Nanobody substitutions against a PqqD family chaperone

The target is a PqqD family peptide modification chaperone from Pontixanthobacter, possibly a single domain of it. Its binding site mixes acidic side chains with aromatic and small hydrophobic ones, spread over helix, strand and loop. A binder has to cover the nonpolar surface without burying charged or polar groups that have no partner.

Target sequence: MSAIRKASGEFIETDVDDETIIVSLASGELFSVKETGLAIWKLIDGSRDRGQLITALSAAYSVDETEIAYDIDAFLTDAARAGLLA

Starting nanobody (VHH): DVQLVESGGGVVQPGGSLRLSCVASGYTVSEWTSGWYRQAPGKEREKVAHIPPDGKTFYADSAKGRFTISRDESKNTVYLQMNSLRPEDTAAYYCRAQKSPLLPPYWGQGTLVTVSS

The two are predicted to dock like this:
Amino acid sequence: MSAIRKASGEFIETDVDDETIIVSLASGELFSVKETGLAIWKLIDGSRDRGQLITALSAAYSVDETEIAYDIDAFLTDAARAGLLA
Amino acid sequence: DVQLVESGGGVVQPGGSLRLSCVASGYTVSEWTSGWYRQAPGKEREKVAHIPPDGKTFYADSAKGRFTISRDESKNTVYLQMNSLRPEDTAAYYCRAQKSPLLPPYWGQGTLVTVSS
């Protein structure tokens, strides 16, 4: 069981009211996370694996775990490809 | 140059049906997550339904059993079939498309649905 971690040092992030802007230091790509994506991003703090992320978000939003799992898997796939995860 | 153009709104009586269409250009509809949202006057925009690339469908509680989201890849179009319409379904309906949760979504201009006798 592996906790999911951000690749600290590989990006810069700036929080605003309803979104976080992330810039990859390696590629210069710019990302914007809002809504569900922002909630997922904030829960990735090195303490939770995939299942624990699903449980935490499903409880917080009272949303079916199947739908939340879909959102989390899409996020983790893209964040890993962007070099944002350790 | 992503564009989303909604159509199919109109005025219907309670219990009636409408099919909304969202013609997409600049991407292939099956490769992104598509959704329908609505906004009634004085209210916040809310999700009605969405369909991720693998084709699984998800609905807000207010839409379950009455609305069906689908897509037609040959026409690059997303649909919302709305049945058993109620006055509380009156709203502007918006198509939404999102390539990745790391990127901002795209929105259409909206199509009006009015349910009244």
């Amino acid at each position: 069981m592996s906790a999911i971690r951000k690749a600290s040092g590989e990006f810069i992030e700036t929080d605003v009211d309803d979104e976080t802007i992330i810039v990859s230091l390696a590629s210069g790509e710019l990302f914007s996370v809002k809504e569900t994506g922002l909630a997922i991003w904030k829960l990735i703090d090195g303490s939770r694996d995939r299942g624990q992320l699903i449980t935490a978000l499903s409880a917080a939003y009272s949303v079916d775990e199947t739908e939340i799992a879909y959102d989390i898997d899409a996020f983790l796939t893209d964040a890993a490809r962007a070099g944002l995860l350790a | 140059d992503v564009q989303l153009v909604e159509s199919g709104g109109g005025v219907v009586q309670p219990g009636g049906s409408l099919r909304l269409s969202c013609v997409a250009s600049g991407y292939t509809v099956s490769e992104w997550t598509s959704g329908w949202y609505r906004q009634a006057p004085g209210k916040e925009r809310e999700k009605v339904a969405h369909i991720p690339p693998d084709g699984k469908t998800f609905y807000a509680d207010s839409a379950k059993g009455r609305f069906t989201i689908s897509r037609d890849e040959s026409k690059n179009t997303v649909y919302l079939q709305m049945n058993s319409l109620r006055p509380e379904d009156t709203a502007a309906y918006y198509c939404r498309a999102q390539k990745s949760p790391l990127l901002p979504p795209y929105w259409g201009q909206g199509t009006l649905v009015t349910v009244s006798s």

All structures and outcomes here are computed, so a prediction rather than an assay decides how each variant fares. Residues are numbered sequentially along each chain, not by an antibody scheme. Each variant is built on and compared with the baseline, the best design up to that point. Substitutions are always in the binder.

At the start, the binder's framework K47 forms a salt bridge with target E67, while CDR2 gathers around target E67 and Y70. CDR3 reaches target E35, the strand residues F31 and S32, and the helix residues A74, F75 and D78.

1. F58W+S100N+L102N is predicted to weaken binding greatly. In the baseline, F58 in CDR2 lies against target E67 and Y70. In CDR3, S100 hydrogen-bonds to target D78, and L102 touches target F31, F75 and D78 while its backbone bonds to that of target S32. The variant cannot be placed reliably, so its contacts are unknown. A polar amide between phenylalanines is a plausible liability, but the three changes cannot be separated.

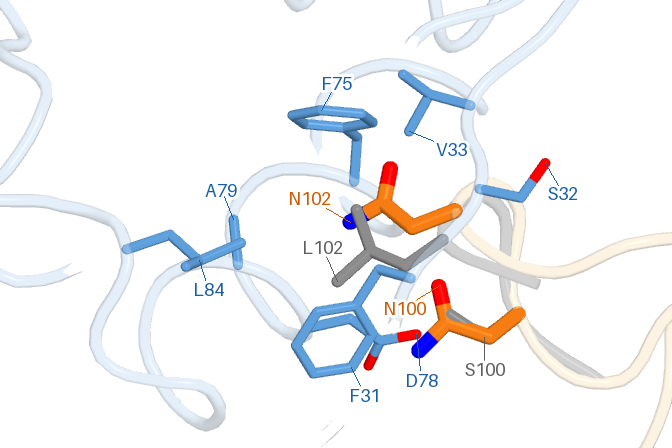
L102N and S100N laid onto the baseline pose near target F31, S32, F75 and D78, with old side chains gray, new ones orange and target residues blue. Throughout, dashed lines are the polar contacts of just the one model drawn; only those that persist from model to model count as bonds in the text.

2. With F58Y+R96E+L102I, the modelled interface deteriorates sharply. Again no dependable binding geometry emerges. R96 in CDR3 forms a salt bridge with target E35 in the baseline, and a glutamate there would set acid against acid. Isoleucine keeps position 102 hydrophobic but branches close to the backbone, and tyrosine adds a hydroxyl at 58. Any of these could contribute.

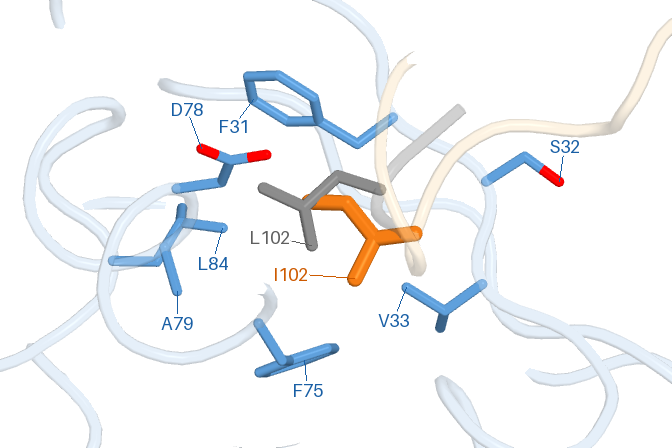
L102I laid onto the baseline pose, beside target F31, S32, F75 and D78.

3. F58L+P101N+L102P comes out far behind in the prediction. The model finds no convincing way to dock it. Baseline P101 in CDR3 rests against target A74 and F75, a nonpolar patch that seems ill suited to asparagine. Proline at 102 lacks a backbone NH and restricts the loop's shape, which could disrupt the pairing with target S32.

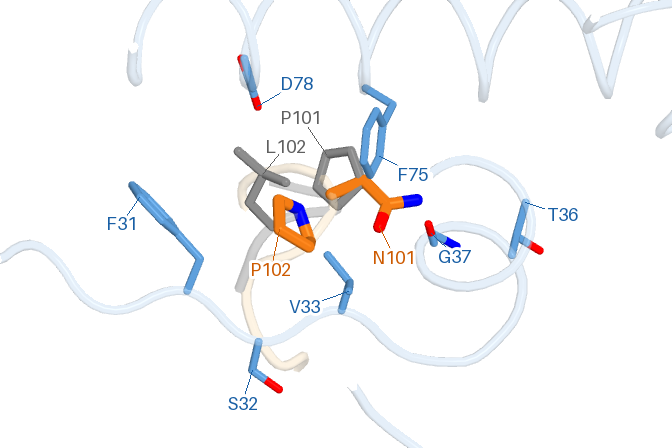
L102P and P101N laid onto the baseline pose, near target F31, S32, F75 and D78.

4. D54P+F58L+P101I is predicted to weaken binding. D54 in CDR2 touches and hydrogen-bonds to target Y70, whereas proline makes no lasting contact. L58 keeps Y70 but loses target E67. I101 holds target F75 and trades A74 for G37 and D71, and binder L103 gains target F31. The thinner CDR2 contact may outweigh these gains in CDR3.

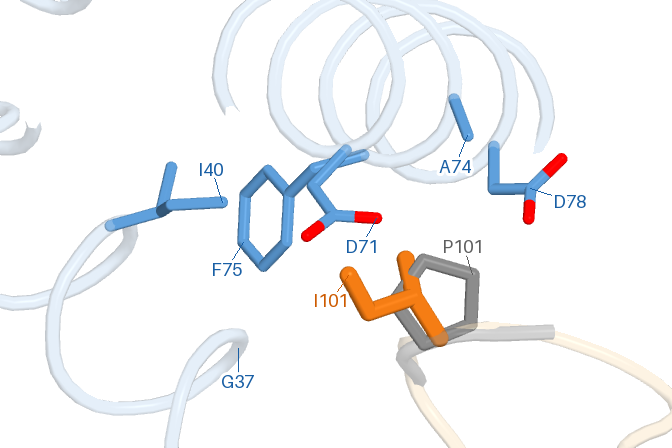
P101I among target G37, D71, A74 and F75.

5. H50R alone is predicted to strengthen binding. H50 in CDR2 merely leans against target E67, while arginine forms salt bridges with both E67 and D71. These acids lie one helical turn apart, and a long, positively charged side chain can probably serve both where a short, mostly neutral histidine cannot. H50R is carried into the baseline.

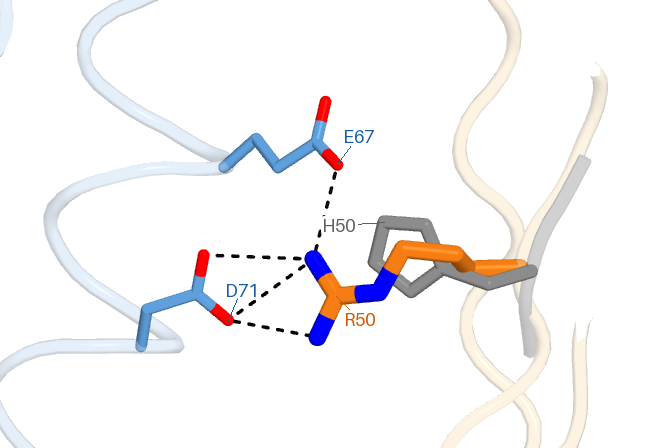
H50R beside target E67 and D71.

6. P52A+F58L+R96Y is predicted to be highly damaging. P52 in CDR2 sits against target Y70, which alanine only grazes. F58, which in this baseline spans target T66, E67 and Y70, gives way to a leucine that reaches only E67. Y96 loses the link to target E35. Binder R50 gives up its salt bridge with E67 and touches Y70, while D54 leaves that ring. Shrinking two neighbors of Y70 together may unsettle the whole CDR2 patch.

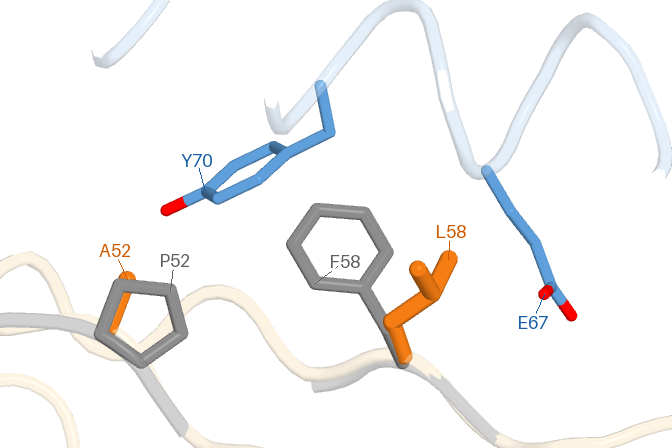
F58L and P52A near target E67 and Y70, with the old binder laid onto the new pose.

7. The prediction puts R50H+L103S+P105D far behind the baseline. Histidine gives up the salt bridges with target E67 and D71, undoing variant 5. L103 in CDR3 touches target F31 and pairs with the S32 backbone, but serine hydrogen-bonds to target D78 instead. Position 105 has no stable contact either way.

Elsewhere, binder L102 loses its backbone bond to S32, and D54 and F58 leave target Y70. Binder P53 and P101 pick up target Y70 and I40 respectively, and binder K99 comes near the like charge of target R81. Both loops appear to be disturbed.

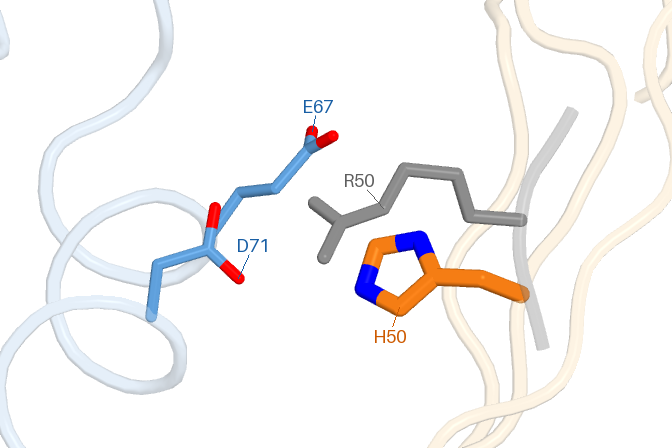
R50H beside target E67 and D71.

8. D54E is predicted to be tolerated, with no clear gain or loss. Glutamate lies against target Y70 just as aspartate does in this baseline, and binder P104 picks up target S32. The position seems to have room for a longer acid without profiting from it. D54 is retained.

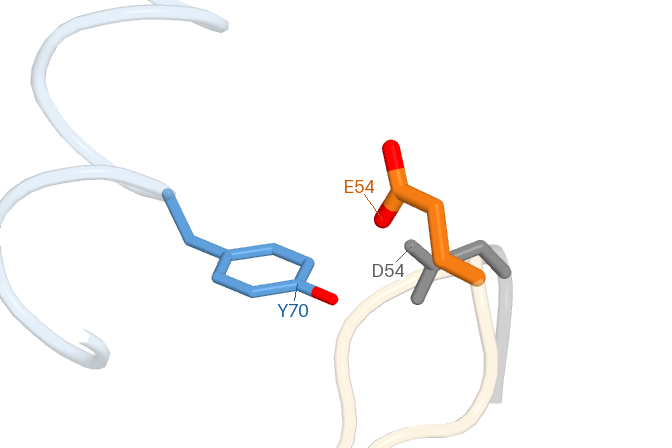
D54E next to target Y70.

9. R50L+F58K+R96W brings a large predicted loss of binding. L50 touches target Y70 but cannot form salt bridges with E67 and D71. K58 keeps only Y70 from the phenylalanine's contacts, and W96 finds no steady partner in place of target E35. Binder D54 also leaves Y70. A new salt bridge from binder K47 to D71, and contact between P104 and target S32, do not compensate. A positive charge at 58 apparently cannot stand in for one at 50 in this combination.

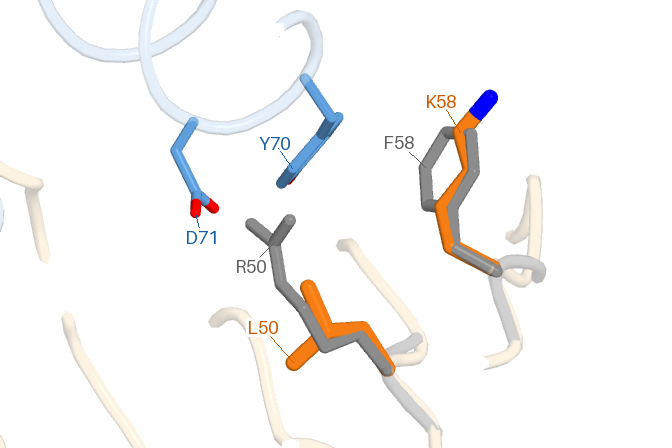
F58K and R50L near target Y70 and D71, with the old binder laid onto the new pose.

10. F58M leaves the modelled interface about as good as before. Methionine keeps target E67 and Y70 and lets go of T66. Binder D54 loses Y70 and L102 loses target A79, at no evident cost. An aromatic ring thus seems dispensable at 58 if a long, flexible nonpolar chain replaces it. The baseline keeps F58.

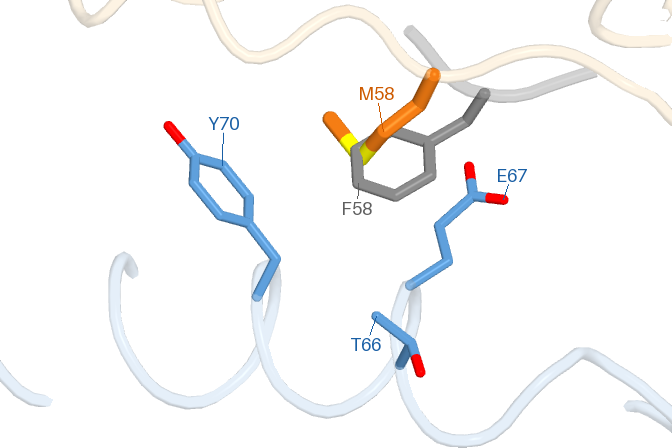
F58M against target T66, E67 and Y70.

11. S100Y makes no real difference to predicted binding. The serine's hydrogen bond to target D78 is replaced by tyrosine contact with D78 and R81, and the backbone of binder L102 gains a hydrogen bond to D78. This looks like an even exchange at a position with space for a large side chain. It is not carried forward.

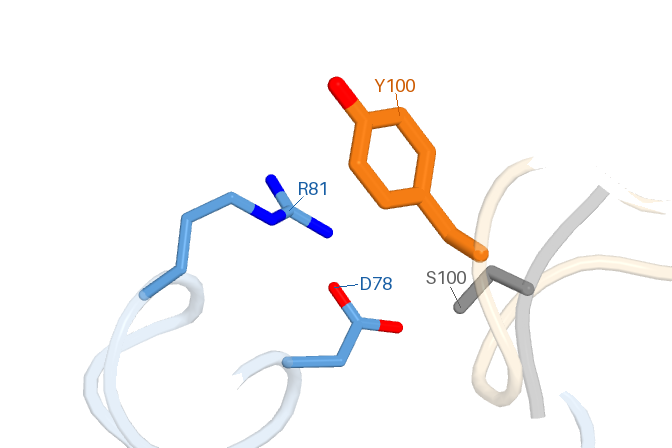
S100Y beside target D78 and R81.

12. F58L on its own comes out behind in the prediction. Leucine touches target E67 and Y70 but not T66, and binder D54 loses Y70. Methionine shows these same changes without a penalty, so the contacts do not explain the difference. The shorter, branched leucine may simply fit less well. It could account for part of the losses in variants 3, 4 and 6.

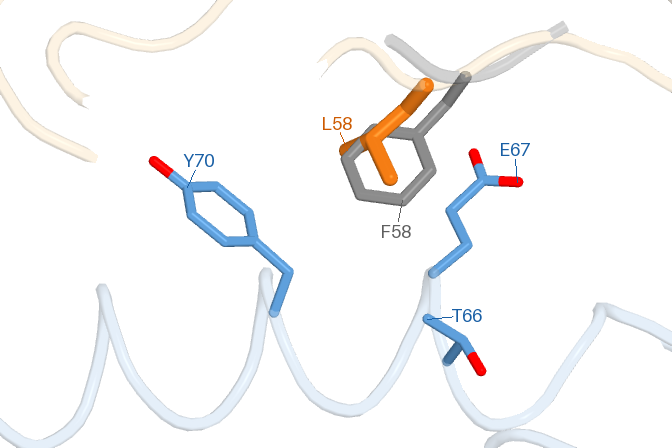
F58L against target T66, E67 and Y70.

13. R50K+R96Y+P105Y is predicted to be advantageous. K50 preserves the salt bridges with target E67 and D71 and also lies closely along E67. Y96 forfeits the salt bridge with target E35, and Y105, like the proline before it, makes no sustained contact. Binder P104 gains target S32. Lysine's fit is a plausible source of the gain, though it is not tested alone. The bridge to E35 is evidently not essential in this model. All three substitutions enter the baseline.

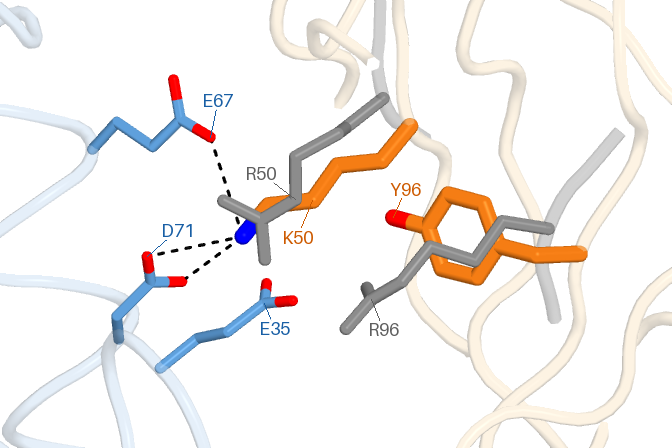
R50K and R96Y with target E35, E67 and D71.

14. Predicted binding falls steeply with K50H+K56T+K99R. No trustworthy complex is obtained. Histidine removes the charge that pairs with target E67 and D71, and threonine shortens K56, a CDR2 side chain that lies against target Y70. K99 in CDR3 has no steady contact to lose. Variant 5 makes position 50 a likely contributor, although the other changes may add to the loss.

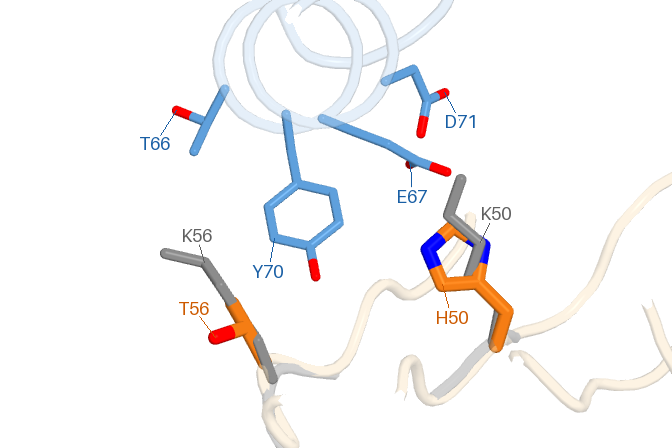
K50H and K56T laid onto the baseline pose, near target E67, Y70 and D71.

15. The modelled interface improves with Y96R+K99E+Y105P. Two of these are reversions: R96 restores the salt bridge with target E35, and P105 remains without a stable contact. Position 99 has no lasting partner as either lysine or glutamate. Binder P101 loses target A74, and L103 loses target F31. The restored bridge is the most visible explanation, but an indirect effect of the charge reversal at 99 cannot be excluded. This variant becomes the baseline.

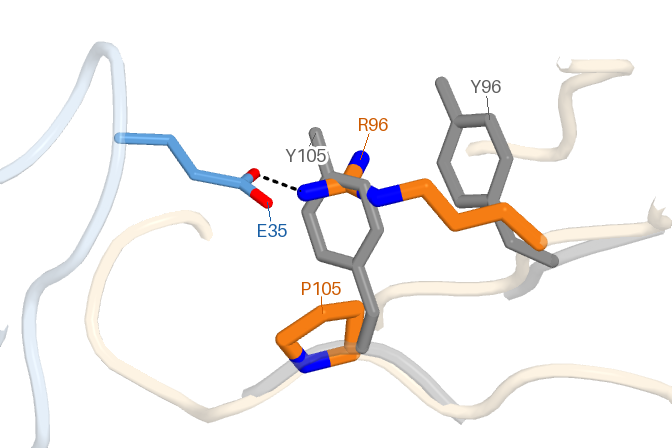
Y96R and Y105P, shown with target E35.

16. S100R+P101T+L102F is predicted to weaken binding severely. R100 touches target D78 and R81, but loses the serine's hydrogen bond and brings its own positive charge close to that of R81. T101 keeps target F75 and adds hydrogen bonding to D78. F102 retains target F31, D78 and the backbone bond to S32, but exchanges F75 for V33. Since tyrosine is tolerated at 100, charge is a likelier problem there than size. Losing proline's rigidity and leucine's fit may also matter.

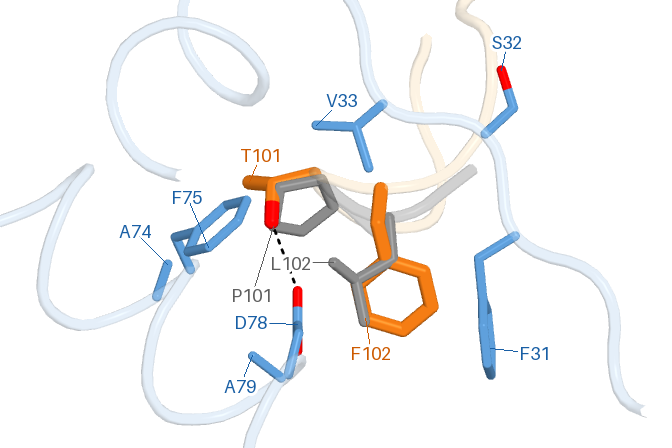
L102F and P101T among target F31, S32, V33, F75 and D78.

17. F58Q+R96I+P104A ends up far behind in the prediction. Q58 loses target Y70 and only brushes E67 and D71. I96 drops the link to target E35, and A104 in CDR3 scarcely reaches target S32, against which the proline rests. Binder K50 also loses E67, salt bridge included. Added contacts from binder P101 to target A74 and from L102 to target A79 do not make up for this. A nonpolar residue at 58 may help hold K50 in place.

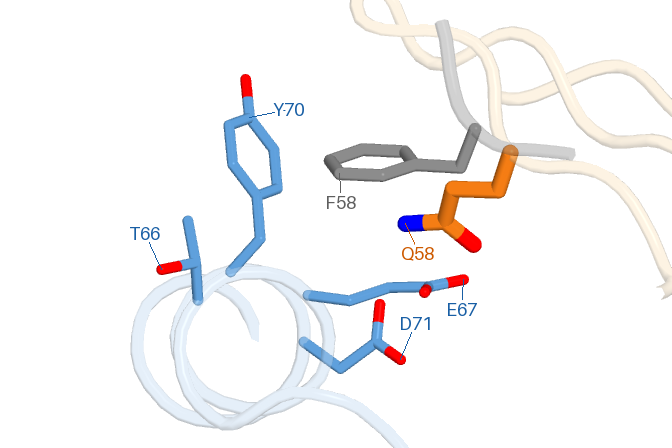
F58Q near target T66, E67, Y70 and D71.

18. K50H+L103S+P104D is predicted to be very damaging. H50 still touches target E67 but forms no salt bridge. S103 loses the backbone bond to target S32 and only skims D78, while D104 leaves S32 for a salt bridge with target K34. The binder shifts on the target: D54 and K56 come away from target Y70, P53 meets it, and S100 settles against target A74 and D78. The new ion pair seems a poor return for the anchors lost in both loops.

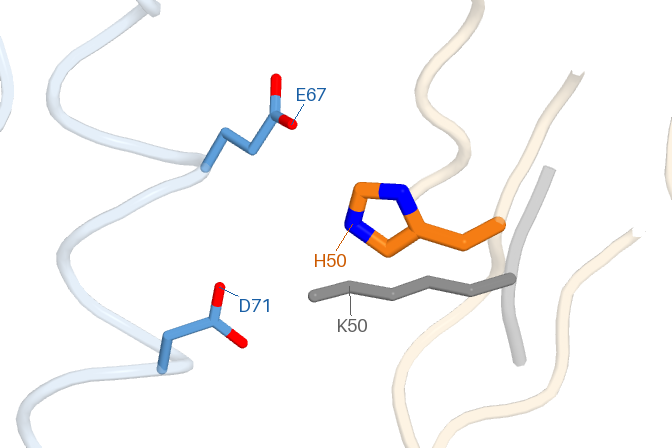
K50H beside target E67 and D71.

The best design overall is variant 15, which differs from the start by H50K+K99E. It comes out far ahead of the start in the prediction, and its interface is modelled with confidence.

Final sequence: DVQLVESGGGVVQPGGSLRLSCVASGYTVSEWTSGWYRQAPGKEREKVAKIPPDGKTFYADSAKGRFTISRDESKNTVYLQMNSLRPEDTAAYYCRAQESPLLPPYWGQGTLVTVSS

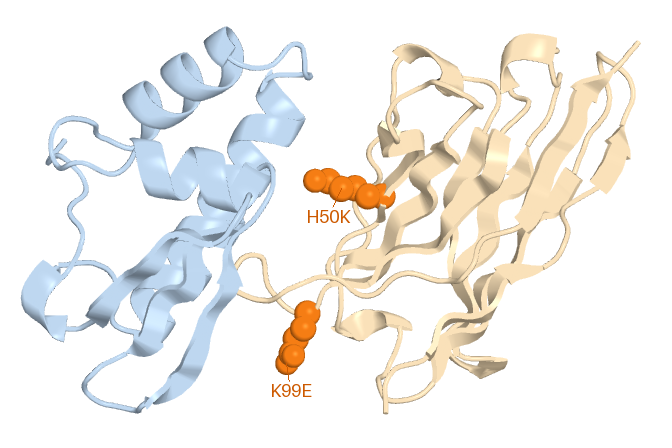
The final complex, with the target pale blue, the binder pale orange and the side chains changed by H50K+K99E as orange spheres.

The predictions most clearly favor a long, positively charged side chain at binder position 50, facing target E67 and D71, with K47 also pairing with E67. Arginine and lysine both suit position 50, while every variant that puts histidine or leucine there falls far behind. R96 opposite target E35 appears useful but not indispensable. E99 belongs to the best design, though its own contribution is unresolved.

Around target Y70, the favored arrangement is P52, an acid at 54, K56, and phenylalanine or methionine at 58. Leucine at 58 is predicted to weaken binding, and lysine and glutamine appear there only in unfavorable combinations.

In CDR3, the predictions favor keeping P101 and L102 against target F75 and F31, with the L102 and L103 backbones bonded to target S32 and P104 alongside. Every variant that alters 101 to 104 comes out behind, although none tests such a change alone. Position 100 accepts serine or tyrosine next to target D78, but a positive charge there, close to target R81, is probably best avoided.